The target, a transferase from Streptomyces sp. NBC_00210: MIGRPDGPSPDGGITVGTRTALGDHLVAEGGGGLAIGADVTLGDAVTITTSTHEHRTPGRPWTAAPVYIATGVVVGDGATIVGPVRIGAGATIAPDAVVTRSVASGETSKGIFG

The starting 83-residue minibinder: HVRRRRSRRGFIVLYSEEEDTIVIVLLARPREGDERGRRILDEFIDELLRRSNVEIYDVGLIEVSEEELREMIREIREFIASL

Modelled complex:
Amino acid sequence: MIGRPDGPSPDGGITVGTRTALGDHLVAEGGGGLAIGADVTLGDAVTITTSTHEHRTPGRPWTAAPVYIATGVVVGDGATIVGPVRIGAGATIAPDAVVTRSVASGETSKGIFG
Amino acid sequence: HVRRRRSRRGFIVLYSEEEDTIVIVLLARPREGDERGRRILDEFIDELLRRSNVEIYDVGLIEVSEEELREMIREIREFIASL
Repeated sequence: MIGRPDGPSPDGGITVGTRTALGDHLVAEGGGGLAIGADVTLGDAVTITTSTHEHRTPGRPWTAAPVYIATGVVVGDGATIVGPVRIGAGATIAPDAVVTRSVASGETSKGIFG
Repeated sequence: HVRRRRSRRGFIVLYSEEEDTIVIVLLARPREGDERGRRILDEFIDELLRRSNVEIYDVGLIEVSEEELREMIREIREFIASL
């Protein structure tokens, strides 16, 4: 798990529930807030981002874009989750999905254009 | 039909033929204090935003060299030109 060096919480703002598996090669940026619930399974090489830069504003200030992943979510290998999003309990994220919108509980998401 | 291109450290780009929309996730950023790299990236973002069918997520998570920024930019331009 990785904090964002130039963000409001450089040590990370990440919480992880019990029995959650994080997989190998996780890149998780928690500066804007990342809460991962219990019994979540993250596949390998997952990327989670919780901040963006305002590309039209001088100085490119941080904007918090928090990510919440509820209990029992399964995230496939290679998925990228770009906040702000909420992933509801028991949802499934397909491998290699690029998720930019919230996912309802129990739903399977293939990400944007999926 | 959806076409995609990605690098592990710099970007993800997706194109939907049905929606005629390009989505770009920029994971790379210039190193702190690299004003030239910053200018190069900002100018590229401005170039992309002149298109009406582009959606950009400027994440800027991973510090990369100026050479890596230029390589990323070249790759994204090539992907877009191939559409």

The binder's strands lay across target Thr80, Val82, Val98 and Phe113, while its first helix and Asp58 met a more polar region at target His53, His55 and Arg60. All structures and binding outcomes were predicted, not measured. Each round made replacements in the template, the best binder so far.

Round 1 changed isoleucine 12 to valine and leucine 61 to asparagine, and predicted binding was weaker. Valine only grazed target Thr80 and Val98, and asparagine loosened the loop's hold on target Val27 and Glu29, suggesting a loss of useful nonpolar contact.

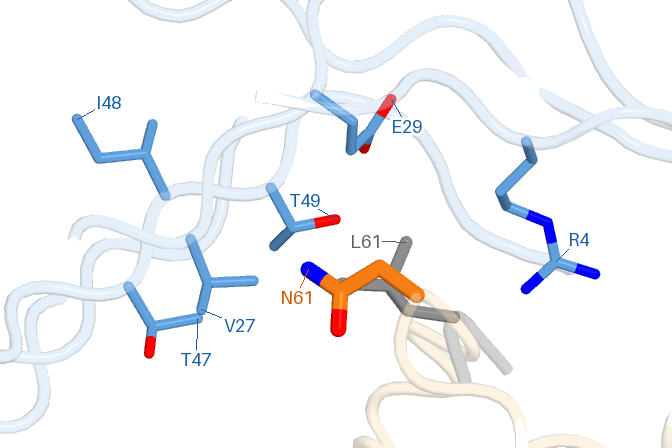
Leucine 61 (gray) to asparagine (orange), with target residues including Val27 and Glu29 in blue. In every panel, a dashed line is a polar contact in that particular model; some don't hold up in repeat predictions, and the text doesn't count them.

Round 2 changed tyrosine 15 to phenylalanine, glutamate 19 to serine, threonine 21 to serine and arginine 29 to aspartate. It came out ahead in the prediction and became the template. Loop position 29 lost a salt bridge to target Asp6 but escaped the like charge of target Arg4. Ser21 still lay against target Phe113, which Phe15 and Ser19 only brushed. No single replacement could be credited.

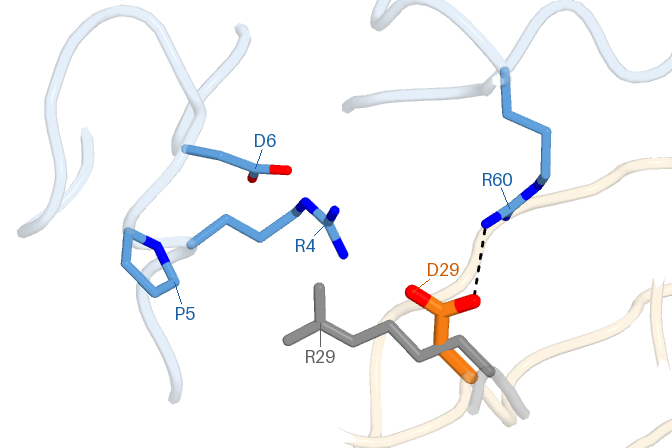
Arginine 29 to aspartate, with target Arg4 and Asp6.

Round 3, leucine 14 to glycine and isoleucine 56 to valine, left predicted binding about level, and the template stayed. Glycine gave up the second strand's packing at position 14 against target Val98 and Phe113. The binder shifted, and new hydrogen bonds from its Arg5 to target Gly78, Thr80 and Asp96 may have compensated.

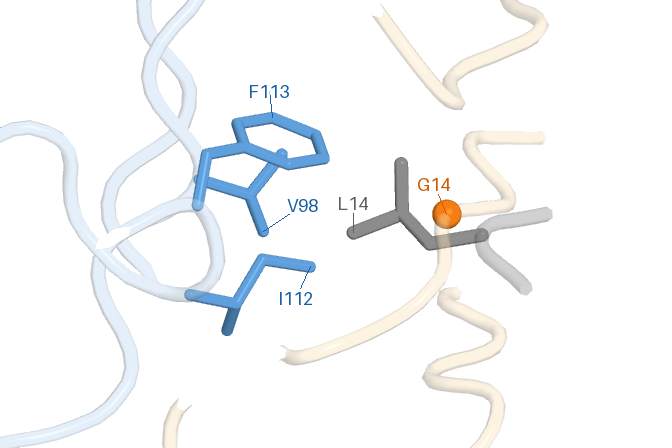
Leucine 14 to glycine, with target Val98, Ile112 and Phe113.

Round 4 changed serine 19 to threonine, leucine 27 to alanine, arginine 38 to isoleucine and leucine 61 to isoleucine. Predicted binding was much weaker. Ala27 lost light contact with target Thr47 and Thr49, and binder Ser21 left target Phe113, although Ile61 reached target Thr49. These small differences did not explain so large a drop.

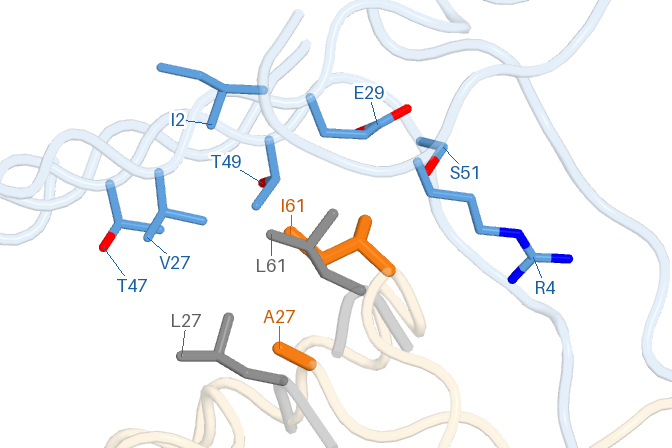
Leucine 61 to isoleucine and leucine 27 to alanine, with target Glu29, Thr47 and Thr49.

In round 5, leucine 14 to phenylalanine with tyrosine 57 to lysine came out far behind in the prediction. Lys57, on the fourth strand, kept target Val82 but lost target Thr100. Phe14 added target Ile112 yet may have crowded its neighbours, since binder Ile12 and Ser21 both lost packing.

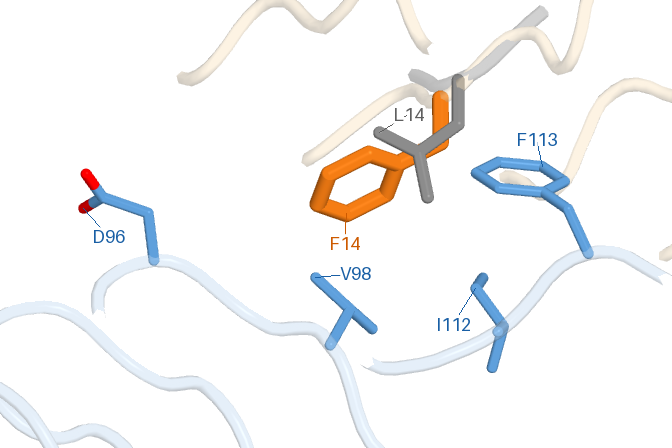
Leucine 14 to phenylalanine, with target Val98, Ile112 and Phe113.

Round 6 changed arginine 4 to lysine, leucine 14 to tryptophan, serine 21 to isoleucine and aspartate 58 to glutamate, giving much weaker predicted binding. Lys4 bonded to the target backbone at Gly78 instead of Asp96. The binder moved, possibly to accommodate tryptophan, and its Ile12 came off target Thr80 and Val98.

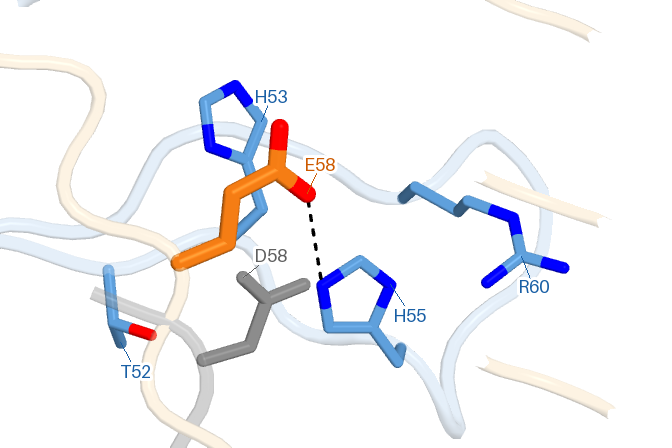
Aspartate 58 to glutamate, with target Thr52, His53 and Arg60.

Round 7 combined arginine 6 to histidine, tyrosine 57 to proline, aspartate 58 to glutamate and leucine 61 to glutamate. It fell far behind in the prediction, with no reliable placement on the target. Proline may have distorted the strand pairing with target His53, and Glu61 may have repelled target Glu29.

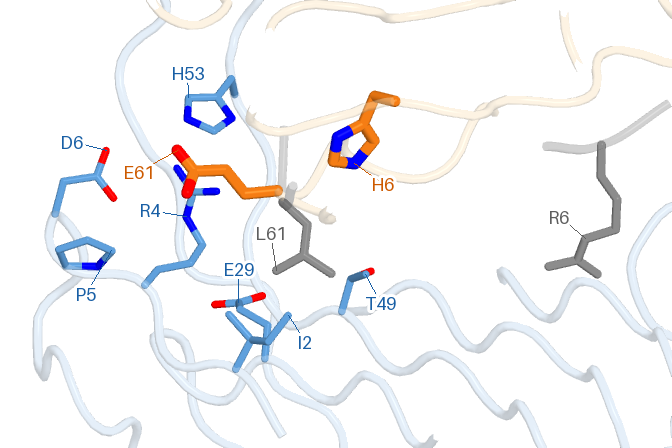
Leucine 61 to glutamate and arginine 6 to histidine, laid onto the template's pose, with target Arg4 and Glu29.

Round 8 changed leucine 27 to proline, aspartate 29 to arginine, arginine 38 to glutamate and leucine 61 to valine; predicted binding was far weaker. Of these, only Val61 held steady contacts, with target Glu29 and Thr49. Binder Val25 lost target Val82, perhaps because proline reshaped the adjoining loop.

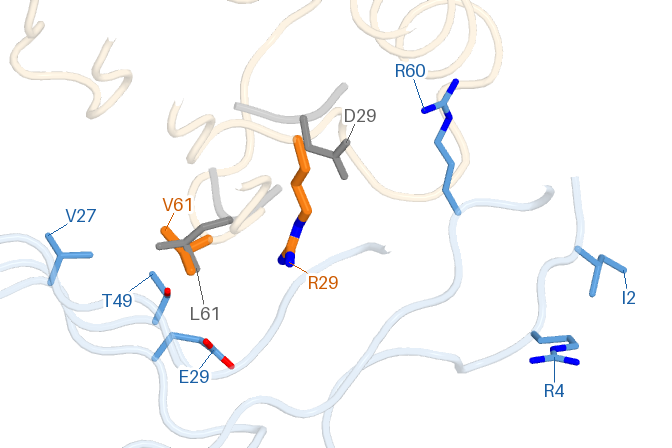
Leucine 61 to valine and aspartate 29 to arginine, with target Arg4, Glu29 and Thr49.

Round 9, aspartate 58 to glutamate and valine 59 to isoleucine, came out behind in the prediction. Glu58 kept the backbone pairing with target His53 and the salt bridge to target Arg60 while reaching target His55, and Ile59 stayed against target Thr49. The contacts did not account for the loss.

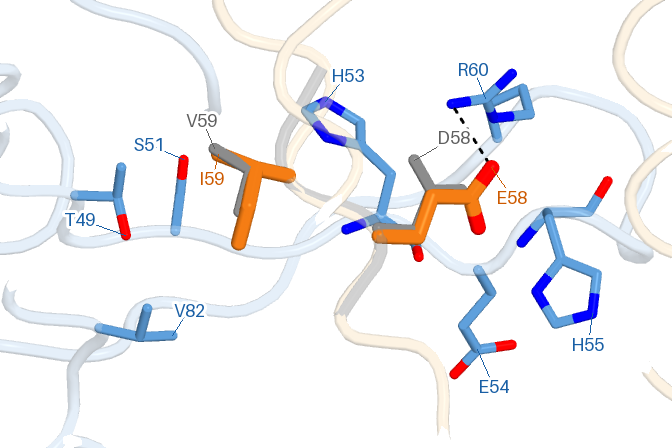
Aspartate 58 to glutamate and valine 59 to isoleucine, with target Thr49, His53, His55 and Arg60.

Round 10 changed arginine 4 to asparagine, valine 23 to phenylalanine, aspartate 58 to threonine and leucine 61 to arginine. Predicted binding was much weaker, and the binder's position became uncertain. Threonine could not supply the salt bridge to target Arg60, and phenylalanine may have been too large beside target Ile112 and Phe113.

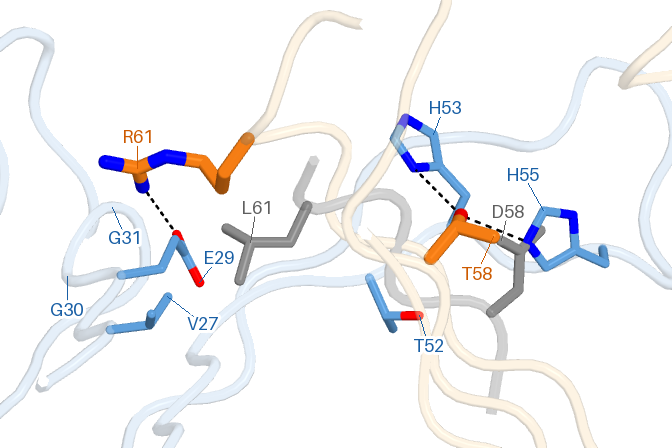
Leucine 61 to arginine and aspartate 58 to threonine, with target Glu29 and His53.

In round 11, arginine 4 to tyrosine, isoleucine 12 to valine, isoleucine 56 to proline and tyrosine 57 to arginine came out far behind in the prediction. No dependable arrangement emerged. The replaced residues had bonded to target Asp96 and covered target Thr80, Val82, Val98 and Thr100, and proline plausibly disrupted the fourth strand.

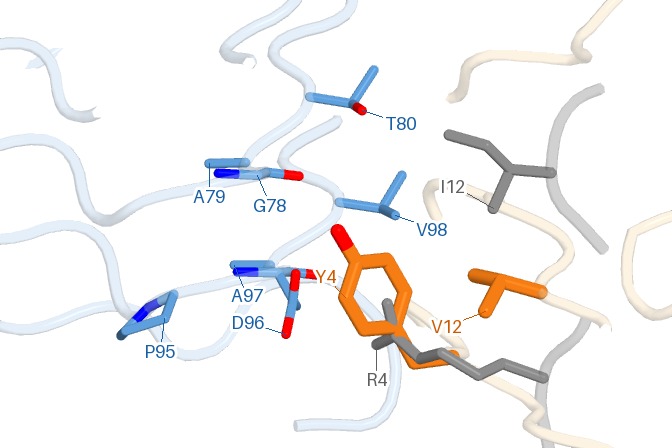
Arginine 4 to tyrosine and isoleucine 12 to valine, laid onto the template's pose, with target Thr80, Asp96 and Val98.

Round 12, leucine 49 to threonine and glycine 60 to aspartate, made predicted binding much weaker. Thr49 added target Arg56 and Asp60 settled against target His53 and Trp62, but binder Ser21 lost target Phe113. The loop may have needed glycine's flexibility.

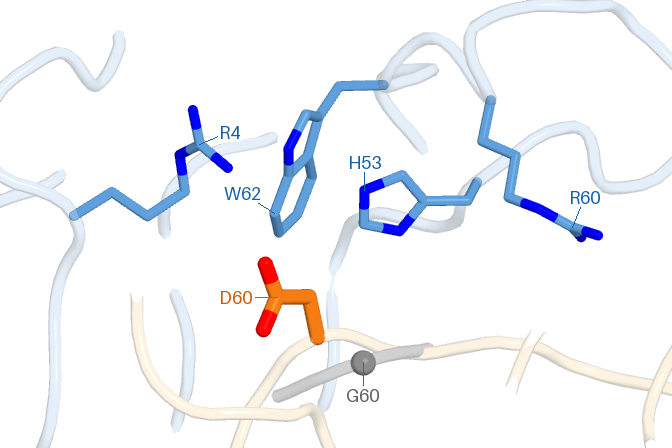
Glycine 60 to aspartate, with target His53 and Trp62.

Round 13 changed leucine 27 to phenylalanine and isoleucine 56 to valine. Predicted binding was stronger, and both were carried forward. Leucine had only skimmed target Thr47 and Thr49, whereas the ring rested on target Thr80, and the backbone of binder Val59 regained a hydrogen bond to target Arg4. Position 56 remained marginal, so the ring seemed the likelier contributor, though it was not tested alone.

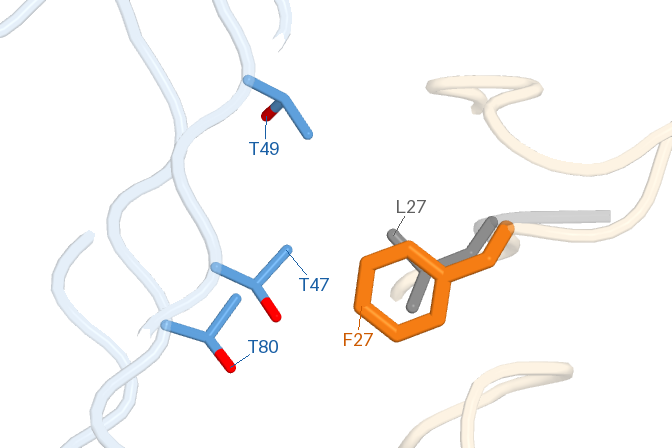
Leucine 27 to phenylalanine, with target Thr47, Thr49 and Thr80.

Round 14, aspartate 29 to arginine and isoleucine 45 to methionine, came out ahead in the prediction and became the template. Met45 kept the helix against target His55, binder Leu49 gained target Arg56, and binder Asp58 hydrogen-bonded to target His55. Arg29 again approached the like charge of target Arg4, so a better helix fit may have outweighed any repulsion.

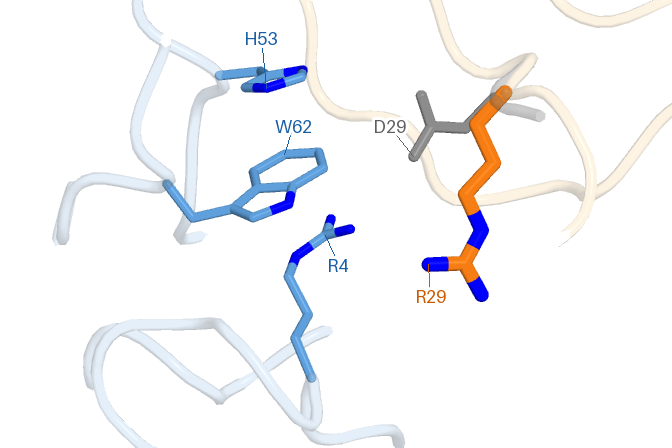
Aspartate 29 to arginine, with target Arg4, His53 and Trp62.

Round 15 changed phenylalanine 15 to tyrosine, serine 21 to threonine, phenylalanine 27 to lysine and leucine 49 to glutamate, and predicted binding was far weaker. Lys27 traded ring packing for hydrogen bonds to target Thr47 and Thr80, and Glu49 lost target Arg56 despite its opposite charge. Binder Ile12 and Val25 left target Thr80 and Val82, suggesting that polar contacts were a poor substitute for packing.

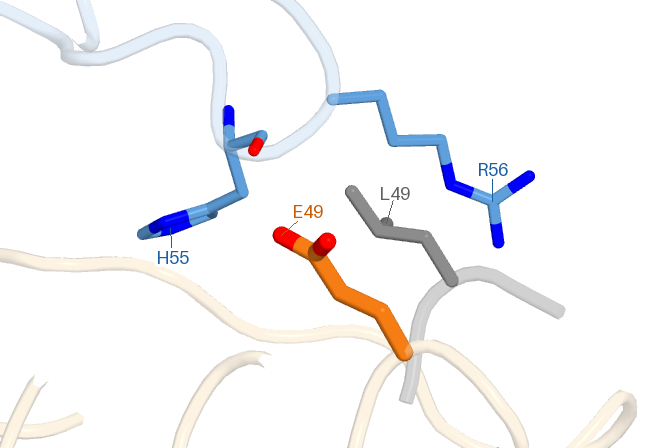
Leucine 49 to glutamate, with target His55 and Arg56.

In round 16, phenylalanine 15 to glutamine with arginine 38 to tryptophan fell far behind in the prediction. Position 38 exchanged a hydrogen bond to target His53 for contact with target Arg60, which lost its salt bridge to binder Asp46. Tryptophan may have unsettled the helix, while Gln15, scarcely touching the target, may have affected the binder's own fold.

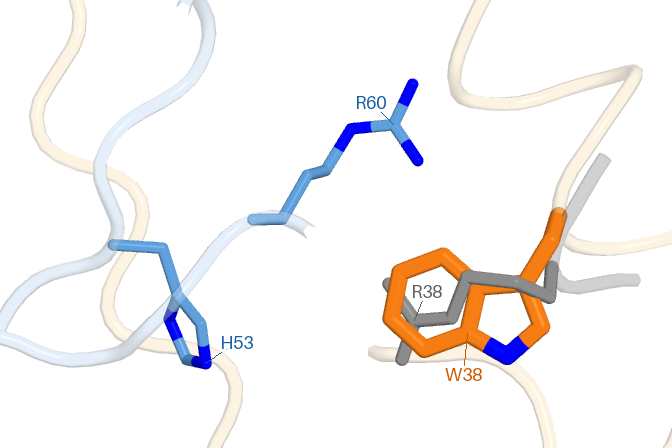
Arginine 38 to tryptophan, with target His53 and Arg60.

The best design, from round 14, had far stronger predicted binding than the start: HVRRRRSRRGFIVLFSEESDSIVIVLFARPREGDERGRRILDEFMDELLRRSNVEVYDVGLIEVSEEELREMIREIREFIASL

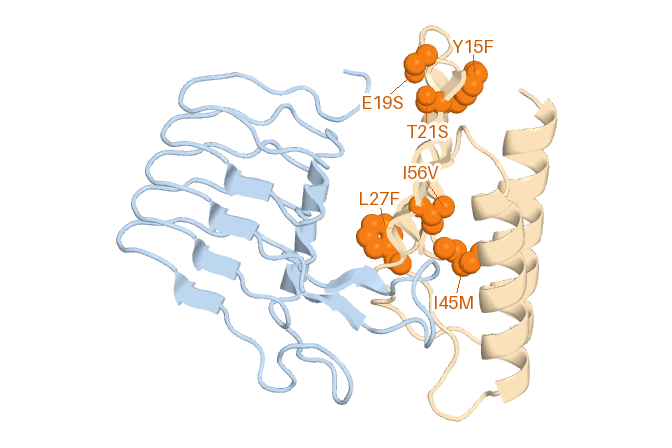
The final complex, with the target pale blue, the binder pale orange and side chains differing from the start as orange spheres.

This binder retained the new Phe15, Ser19, Ser21, Phe27, Met45 and Val56, with position 29 back at arginine. Because replacements always came in groups, preferences at single positions remained inferences.

The predictions favored a largely nonpolar binder face: Ile12 and Phe27 on target Thr80, Val25 and Tyr57 on target Val82, and modest side chains at 14, 21 and 23 around target Phe113. On the polar side, they favored binder Asp58 pairing with target His53, hydrophobic Met45 and Leu49 against target His55, and acidic Asp42 and Asp46 facing target Arg60. Binder Arg4 and Arg38 supplied hydrogen bonds, and no variant replacing Gly60 or Leu61 kept pace. The predictions went against designs with aromatic bulk at binder position 14, glutamate at 58, proline in the fourth strand, or polar replacements at 27, 49, 57 and 61, even when these formed new contacts.